Side-chain swaps in a minibinder for purine nucleoside phosphorylase

The target is purine nucleoside phosphorylase from a Dadabacteria bacterium, possibly one domain of it: MRVFRSALLEKCSGVIHGFVHDPGGPDILRIASAYGLEDIITVNQVHGSTVFFVDNAAGEKSVEADSIVTRQKGAGVGVITADCVPVLVCFPDSGCVCAVHAGWRGTSLRAVRECIGAVCEQYSLKPQDAVAVIGPAIWGCCYEVRDDVASRFVSRFSGEGDWLLEKGDGKFLLDLVEINRIELCDAGVQQVEIMNLCTCCQGLPSYRRDGSGTDKMISFLGISS

The starting design is a minibinder of 63 residues: MKLTQKEQMRELFANFSLKELMKIGKLYRRQRRRERRENGLPDDEEYDPDEFLRFLYEYKANQ

Computed backbone of the complex, before any changes:
């Protein structure tokens, strides 16, 4: 089991978090117990931008979403990835925590910005009070896409092209981590940490490198009871 | 024997540098916002590849 931790979230009193590679897992209940959480709530991720508010749920199971939010103490929220961008968000003053799953499709739908907007509206929070961490993901050094994917980002996202590089023959390198950093900043989040870990390069679970059947990571956070 | 949408996108992308494509993307978003406003439609950020292709074709034709 390999566990990575955010320096920024470590400074948030009462916040429990981790970016975990549990080989053959993740065993969510064992991980939750090891960190003193009653559960780590996950969703049926569908590469969209839908935000699930745990606190509003009436005992639903198998919810389709790509962001999860709670203010319940003792409960964690988490996302499962192998290359896709995991984003953990905490509003320390309100005890609100969010986990976001952002692949290329979810990123193109502004999943991170949608999550920040929805949470701030739901709980009357300010984005500048948030702390956000982008965890291990496939980086622009490895994430090759073709012109069909690139055209989605060219048509939707402004910038100087820092997140898109030509590779030749209709191929591009796409930096989803940088795009999600920009989206967090544009949403008003001022405290953003990027963990400098490429899943493909660093021997972490990577769909691009290993294909279907690869291991997965869980990225989670919660507020202690 | 028409080119597919993907084949058209690939062909058009080959005509422009990445710097030009980013400029074209900016122009496309600006024109789309203006046209929707003029027709009484709300802003959206829907991706429509056929609409973007038509813009690329028109842009190339006016070079």
């Amino acid at each position: 089991m390999r566990v990575f931790r955010s320096a920024l979230l470590e400074k948030c009193s009462g916040v429990i978090h981790g970016f975990v590679h549990d080989p053959g897992g993740p065993d969510i209940l064992r991980i939750a117990s090891a960190y003193g959480l009653e559960d780590i709530i996950t969703v049926n991720q569908v590469h969209g931008s839908t935000v699930f508010f745990v606190d509003n749920a009436a005992g639903e199971k198998s919810v389709e979403a790509d962001s999860i939010v709670t203010r319940q103490k003792g409960a964690g929220v988490g996302v499962i990835t192998a290359d896709c961008v995991p984003v953990l968000v905490c509003f320390p003053d309100s005890g609100c925590v969010c986990a976001v799953h952002a692949g290329w499709r979810g990123t193109s739908l502004r999943a991170v910005r949608e999550c920040i907007g929805a949470v701030c509206e739901q709980y009357s929070l300010k984005p500048q009070d948030a702390v956000a961490v982008i965890g291990p993901a496939i980086w622009g050094c490895c994430y090759e896409v073709r012109d069909d994917v690139a055209s989605r980002f060219v048509s939707r996202f402004s910038g100087e092209g820092d997140w898109l590089l030509e590779k030749g023959d209709g191929k591009f390198l796409l930096d989803l981590v940088e795009i999600n950093r920009i989206e967090l900043c544009d949403a008003g989040v001022q405290q953003v940490e990027i963990m400098n870990l490429c899943t493909c390069c660093q021997g972490l679970p990577s769909y691009r490198r290993d294909g279907s059947g690869t291991d997965k990571m869980i990225s989670f956070l919660g507020i202690s009871s | 024997m028409k080119l597919t949408q993907k084949e058209q996108m690939r062909e058009l992308f080959a005509n422009f540098s990445l710097k030009e494509l980013m400029k074209i993307g900016k122009l496309y978003r600006r024109q789309r916002r203006r046209e929707r406003r003029e027709n009484g439609l709300p802003d959206d950020e829907e991706y429509d590849p056929d609409e973007f292709l038509r813009f690329l074709y028109e842009y190339k034709a006016n070079q």

The site centres on a target helix carrying Asp147, Ala150, Ser151, Arg152, Val154, Ser155 and Arg156. A loop from Phe157 to Trp163 leads to the strand residues Leu164, Leu165 and Glu166, with Phe172 and the loop residues Arg110 and Arg146 nearby. The binder meets this surface with three helices and the loop between the second and third. Every residue numbered above 63 here belongs to the target, and the rest belong to the binder.

All structures and binding effects described here are computed predictions, not measurements. Each variant is made from the best design so far, called the incumbent, and is compared with it.

1. With R10Q, L21P, M22W and E46S, predicted affinity decreases sharply. In the starting design, Arg10 lies against the target's Asp147, and Met22 rests on Val154, Gly159 and Trp163. Leu21 and Glu46 only graze the target. The variant has no reliable bound structure, so its contacts cannot be read. Proline may disrupt helix 2, and tryptophan may be too bulky for the space methionine fills, but the four swaps cannot be separated.

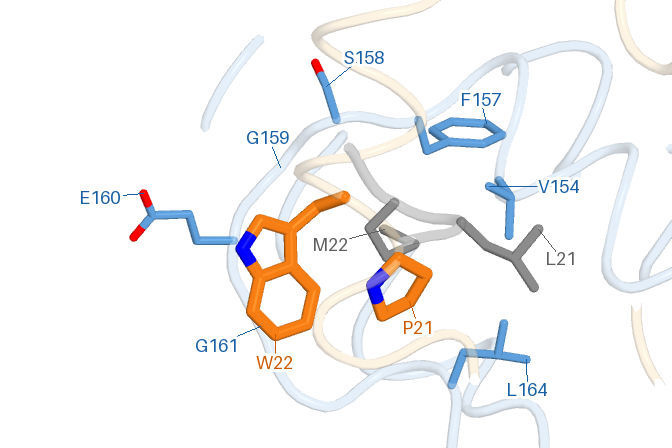
M22W and L21P near the target's Val154, Gly159 and Leu164, with old side chains in gray, new ones in orange and target residues in blue. Dashes in these pictures mark polar contacts in a single prediction; the text follows the consensus of the predictions, so the two can differ.

2. The variant carrying Y28F and D43A is a better predicted binder and becomes the incumbent. Phe28, in helix 2, lies against the target's Ser155 as tyrosine did, and loop position 43 has no lasting contact in either form. However, the neighbouring Asp44 gains salt bridges to Arg110 and Arg156, and Lys6 reaches Asp148, while Tyr47 loses its hold on Ser151. A loop rearrangement that brings an acid to two arginines could explain the gain, though either swap might cause it.

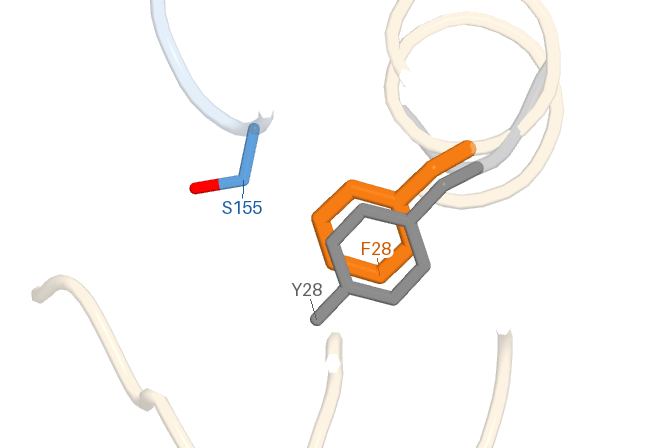
Y28F beside the target's Ser155.

3. Combining E45W and P49E is predicted to be harmful. Pro49, in helix 3, only brushed the target's Arg152, whereas Glu49 packs against it and forms a salt bridge. In the loop, Trp45 gives up glutamate's faint contact with Arg156, and Asp44 loses both of its salt bridges. The new ion pair apparently fails to make up for the disturbed loop.

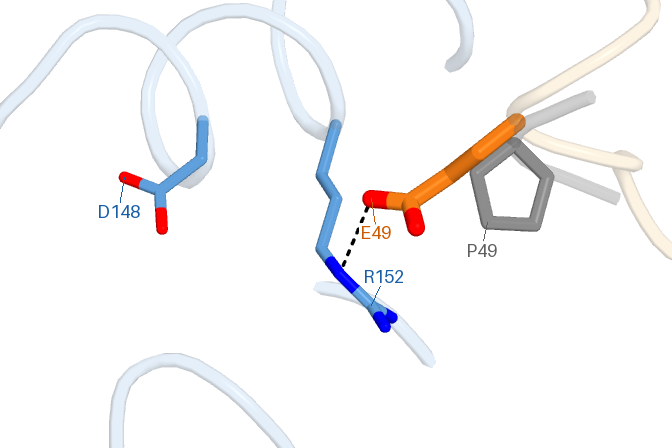
P49E near the target's Asp148 and Arg152.

4. The pair L12Y and M22N gives a far poorer predicted binder. Leu12 had no regular contact with the target, while Met22 reached from helix 2 to Val154, Gly159 and Trp163. No dependable pose emerges for the variant. Asparagine is short, polar and a weak helix former, making it a likely misfit on this largely nonpolar patch, although Tyr12 may also contribute.

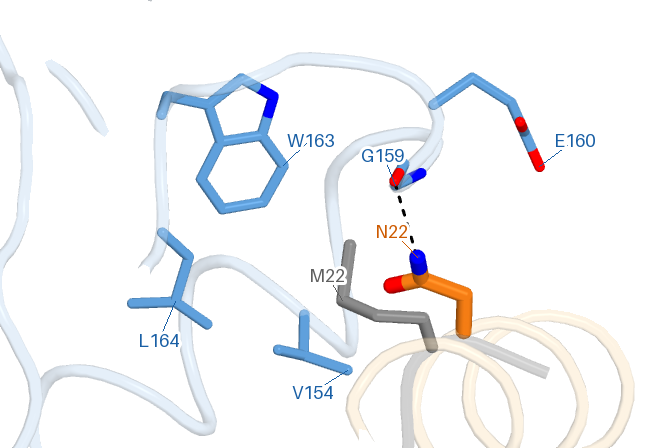
M22N near the target's Val154, Gly159, Trp163 and Leu164.

5. When M22N comes with R33A and N39Q, predicted affinity again falls steeply. Arg33 and Asn39, both in helix 2, made no persistent target contact, and the variant cannot be placed with confidence. The same result with different companions strengthens the inference that losing the packing of Met22 is responsible.

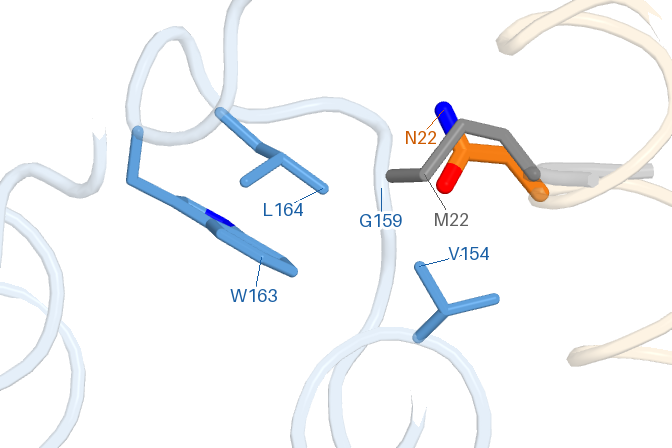
M22N facing the target's Val154, Gly159, Trp163 and Leu164.

6. A variant with Q5W, Y47E and P49Y is greatly inferior by the computed score. In the incumbent, Tyr47 extends from the loop onto the target's Ser155 and Arg156, Pro49 skims Arg152, and Gln5 has no steady partner. The new binding geometry is uncertain. Glutamate might seem suited to the nearby arginines, but it lacks the flat ring that covered this helix, which may account for some of the loss.

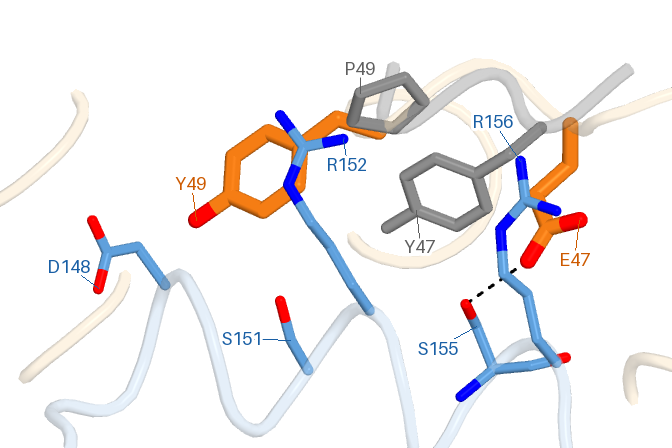
Y47E and P49Y along the target's Ser151, Arg152, Ser155 and Arg156.

7. Together, F13Y, L21M, R29Q and Y47D are predicted to be very harmful. No trustworthy complex results, and three well-connected positions have changed. Phe13 lay on the target's Asp147, Ser151 and Phe172. Arg29 donated hydrogen bonds to the backbone of Val154 and Phe157, and Tyr47 covered Ser155 and Arg156. Leu21 was marginal. An added hydroxyl, a shortened donor or a missing ring could each do damage.

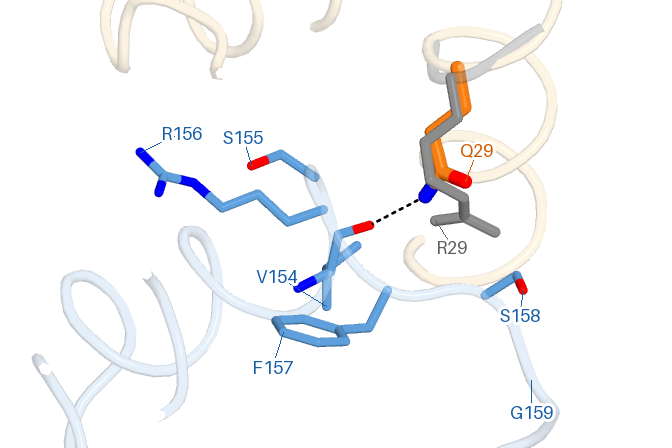
R29Q beside the target segment from Val154 to Gly159.

8. Predicted affinity drops a long way with R10A, M22G, E45Q and Y47R. The variant has no convincing pose. Glycine removes the side chain that met the target's Val154 and Trp163, and alanine truncates the one that met Asp147. Arginine at 47 puts positive charge where tyrosine lay against Arg156, while Gln45 neutralises an acid nearby. Any of these could contribute.

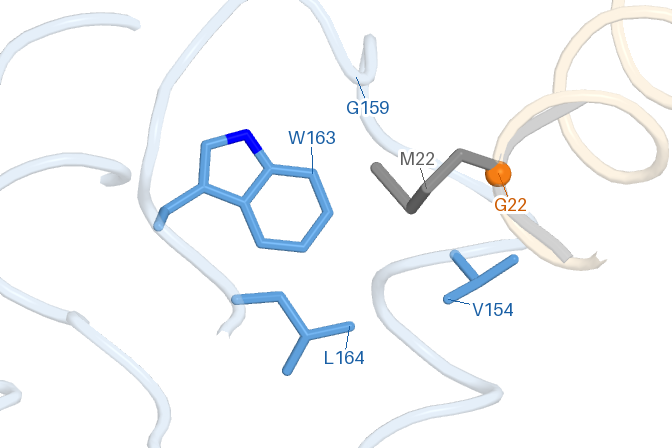
M22G near the target's Val154, Gly159, Trp163 and Leu164, with the variant laid onto the earlier design's pose.

9. Pairing M22N with R30A yields a much poorer predicted binder. Arg30 had no stable contact with the target, and once more no reliable complex is found. Asparagine at 22 is never tested alone, but it has now accompanied a large loss with different partners, all outside the interface. It is the simplest common explanation.

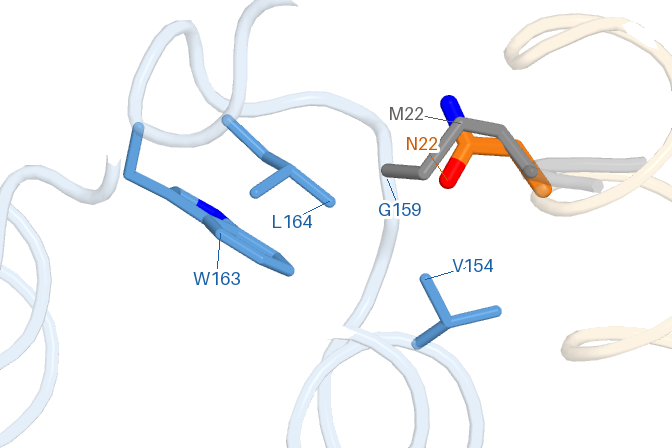
M22N with the target's Val154, Gly159, Trp163 and Leu164.

10. The swaps M1Q and Y57R are predicted to be harmless, leaving the result about level. Neither the amino terminus nor position 57 in helix 3 engages the target consistently, before or after. These positions appear to tolerate a change of chemistry, and the incumbent stays.

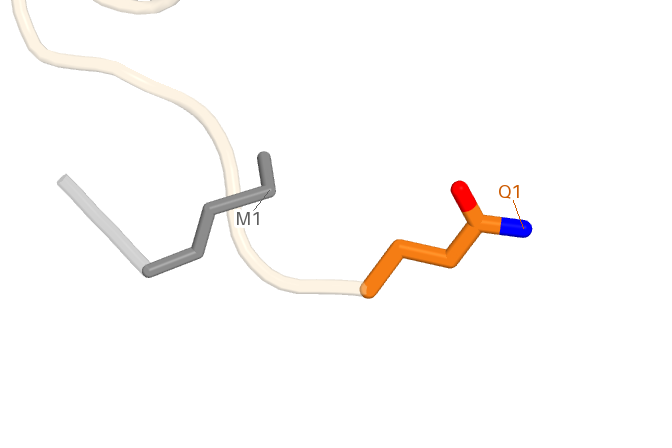
M1Q, with the old binder laid onto the new pose and no target residue close enough to be drawn.

11. With E11A, E38A, E51L and F55A, predicted affinity increases, and all four are carried forward. None of these helical positions holds the target in either form. Elsewhere, Phe13 adds a contact with Ala150, and Tyr47 regains its hydrogen bond to Ser151 while leaving Arg156. Lys6 parts from Asp148, and Asp44 comes near the like-charged Glu114. Alanine and leucine favour helices, so the benefit may arise within the binder and alter how it sits.

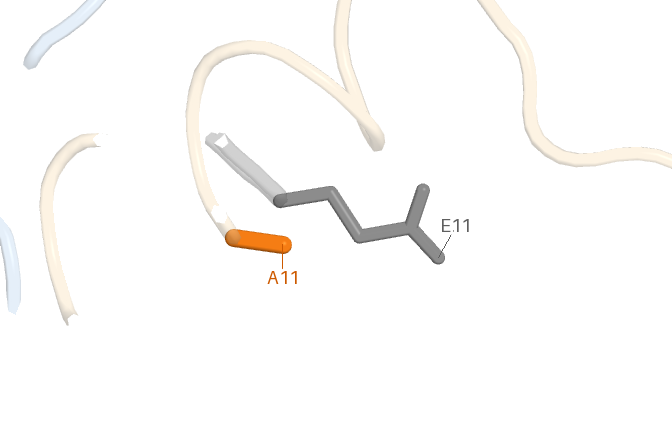
E11A, with no target residue close enough to be drawn.

12. The variant with N15Y, N39Q and R54K is far superior by the computed score and takes over as the incumbent. The swaps fall one in each helix, and none makes a sustained target contact before or after. Phe13 now also reaches Val154, and Leu18 reaches Phe172. This suggests snugger nonpolar packing, but the contacts explain neither the size of the gain nor which swap supplies it.

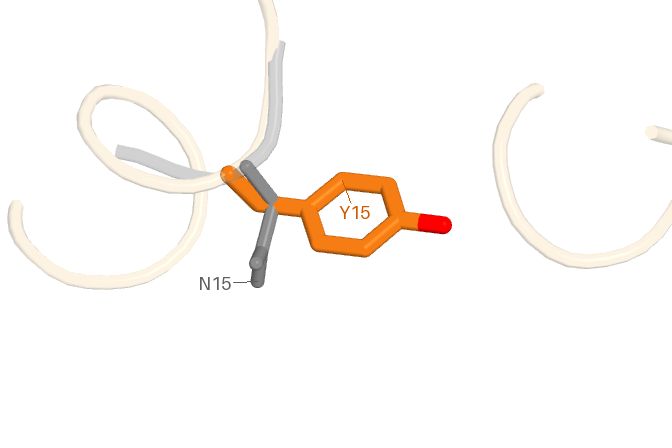
N15Y, with no target residue near enough to be shown.

13. Introducing L18A and R29Y leaves predicted affinity essentially unchanged, and neither is kept. Ala18 touches the same target residues as leucine did: Leu164, Leu165, Glu166 and Phe172. Tyr29 forfeits arginine's backbone hydrogen bonds and lies against Arg156, Phe157 and Ser158. Helix 2 gains contacts from Leu21 to Phe172, Met22 to Leu164 and Lys26 to Gly159. Meanwhile Met22 leaves Val154, Tyr47 leaves Ser155 and Phe52 leaves Ser151. The gains and losses seem to balance.

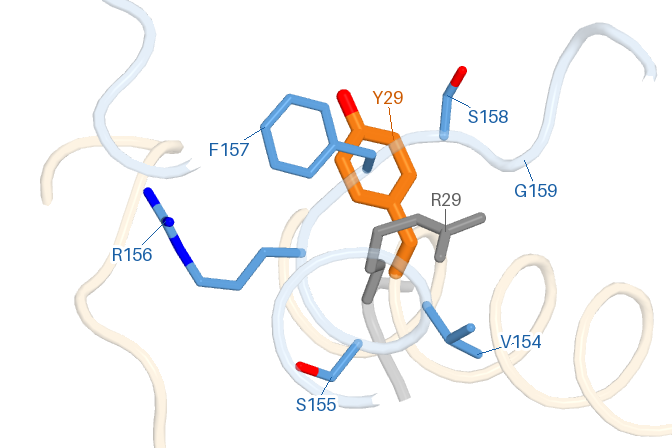
R29Y along the target segment from Val154 to Gly159.

14. The set R10Y, K26R, E45V and F52L makes a far poorer predicted binder. In the incumbent, Arg10 forms a salt bridge with the target's Asp147, and Phe52, in helix 3, covers Ser151, Val154 and Ser155. Glu45 bonds to Arg156 through the backbone, and Lys26 has no fixed partner. The variant's placement is unresolved. Tyrosine cannot supply the ion pair and leucine offers less surface than phenylalanine, so both are suspects.

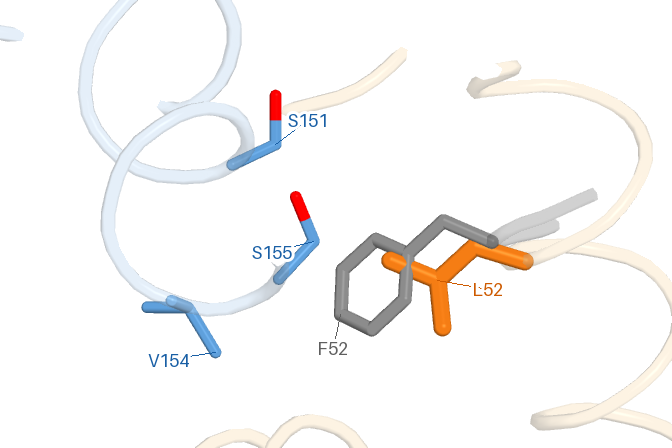
F52L near the target's Ser151, Val154 and Ser155, with the variant laid onto the earlier design's pose.

15. With M22I and F52S, predicted affinity decreases greatly. Both original side chains packed against the target's Val154, and without them no credible pose is found. Serine leaves little of the cover that Phe52 provided. Isoleucine is still nonpolar, but it branches near the backbone and lacks methionine's flexible reach. Either change could be the main cause.

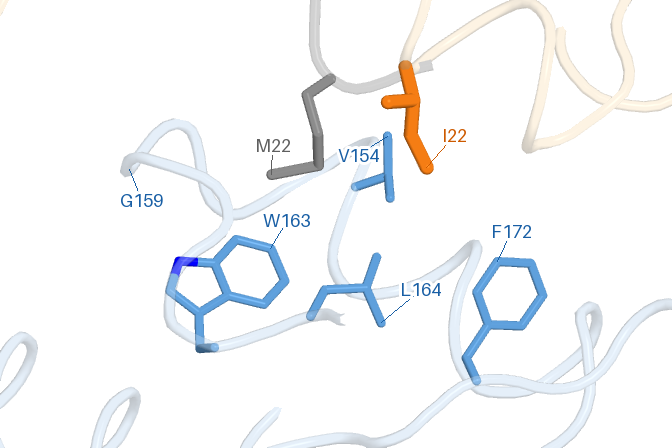
M22I near the target's Val154, Gly159, Trp163, Leu164 and Phe172.

16. The conservative swaps F13L, D44E and E45D are together predicted to be harmful. Leu13, in helix 1, keeps the target's Asp147, Ser151 and Phe172 but no longer reaches Ala150 or Val154. Met22 also slips from Val154 toward Leu164, and Arg29 stops packing on Phe157. In the loop, Glu44 retains both salt bridges and Asp45 retains the backbone hydrogen bond. Thinner packing around Val154 is therefore the likelier cause.

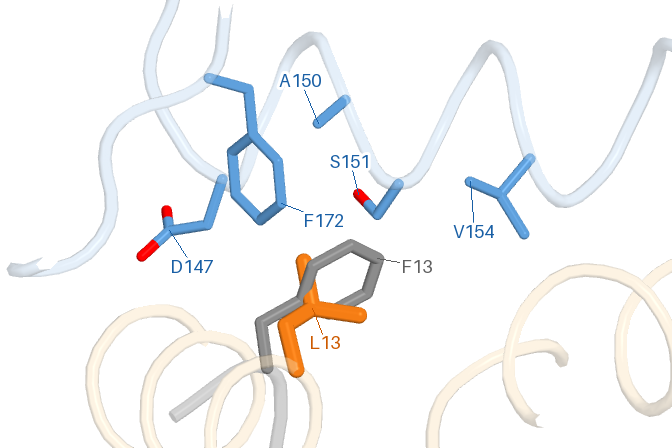
F13L against the target's Asp147, Ala150, Ser151, Val154 and Phe172.

17. A variant bearing R10K, L18F and Y47D is markedly inferior by the computed score. Its bound arrangement is too uncertain to interpret. Lysine keeps the charge that paired with the target's Asp147, though with a different shape. Phenylalanine may crowd the strand surface that accepted both leucine and alanine. Aspartate removes the ring with which Tyr47 covered Ser151, Arg152 and Ser155, echoing the earlier losses at this position.

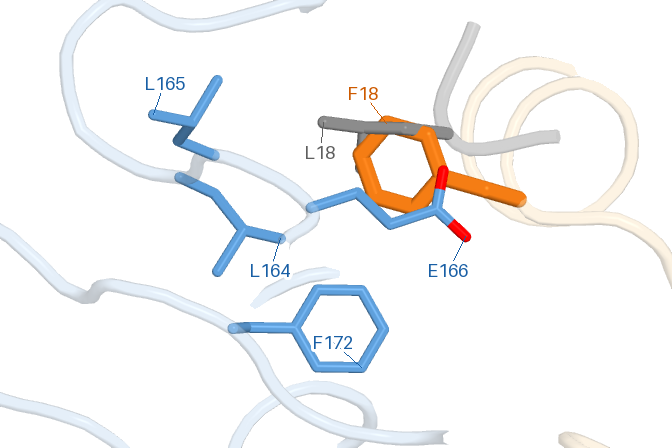
L18F beside the target's Leu164, Leu165, Glu166 and Phe172.

18. Predicted affinity decreases with M22Q, F28Y and K54E. Gln22 keeps the target's Gly159 but loses Val154 and Trp163. Tyr28 still lies on Ser155, and position 54 remains out of contact. Met9 leaves Ser151, Phe13 leaves Val154 and Leu18 leaves Phe172. New backbone hydrogen bonds, from Leu18 to Glu166 and Arg29 to Ser155, and a contact between Leu21 and Phe172 do not appear to compensate. Glutamine is close to methionine in length, which may preserve the pose, but its polar tip seems ill suited to the patch.

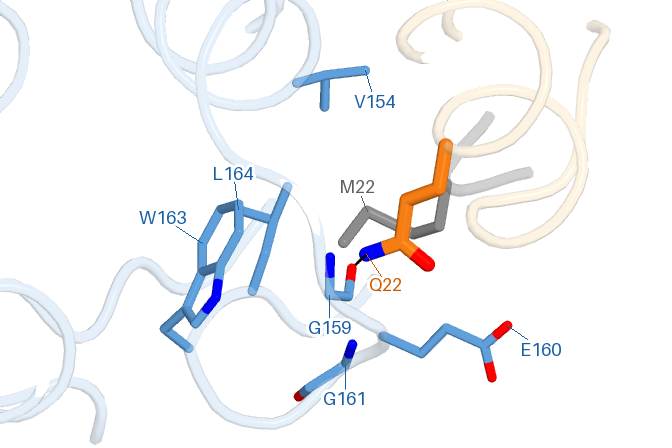
M22Q near the target's Val154, Gly159, Trp163 and Leu164.

The best design is variant 12, a far better predicted binder than the start, with a confidently modelled interface. It carries E11A, N15Y, Y28F, E38A, N39Q, D43A, E51L, R54K and F55A: MKLTQKEQMRALFAYFSLKELMKIGKLFRRQRRRERRAQGLPADEEYDPDLFLKALYEYKANQ

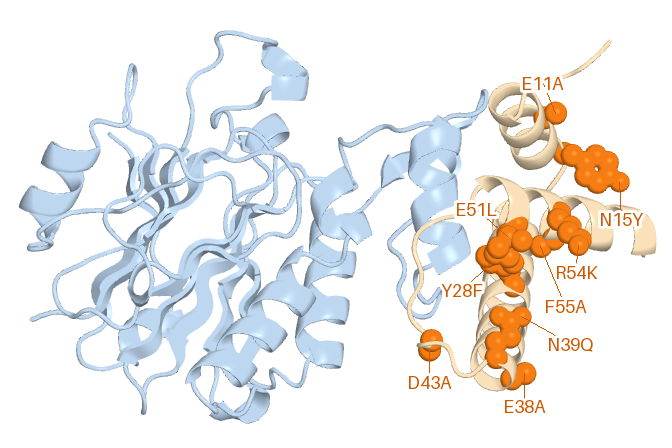
The whole final complex, with the target in pale blue, the binder in pale orange and the side chains that differ from the start as orange spheres.

The predictions favour a binder that surrounds the target's Val154 and Ser151 with nonpolar side chains. Phe13 and Phe52 supply broad rings, Met22 supplies a long, flexible chain reaching Trp163, and Met9 and Phe28 lie on Ser151 and Ser155 respectively. Tyr47 adds a ring and a hydrogen bond to Ser151. Position 18 suits a small or medium aliphatic residue against the strands.

Around this core, the favoured design places Arg10 against the target's Asp147 and an acid at 44 between Arg110 and Arg156. Arg29 bonds to the target backbone, although tyrosine serves about as well there when paired with Ala18.

The predictions argue against replacing Met22, putting a charge in place of Tyr47, or shrinking Phe13 or Phe52. Every variant that alters Arg10 also fares badly. These are inferences from combined swaps, and the case is strongest for Met22. Of the retained swaps, only Y28F is in steady contact with the target, so the predictions favour keeping the contact residues largely intact while varying the framework that positions them.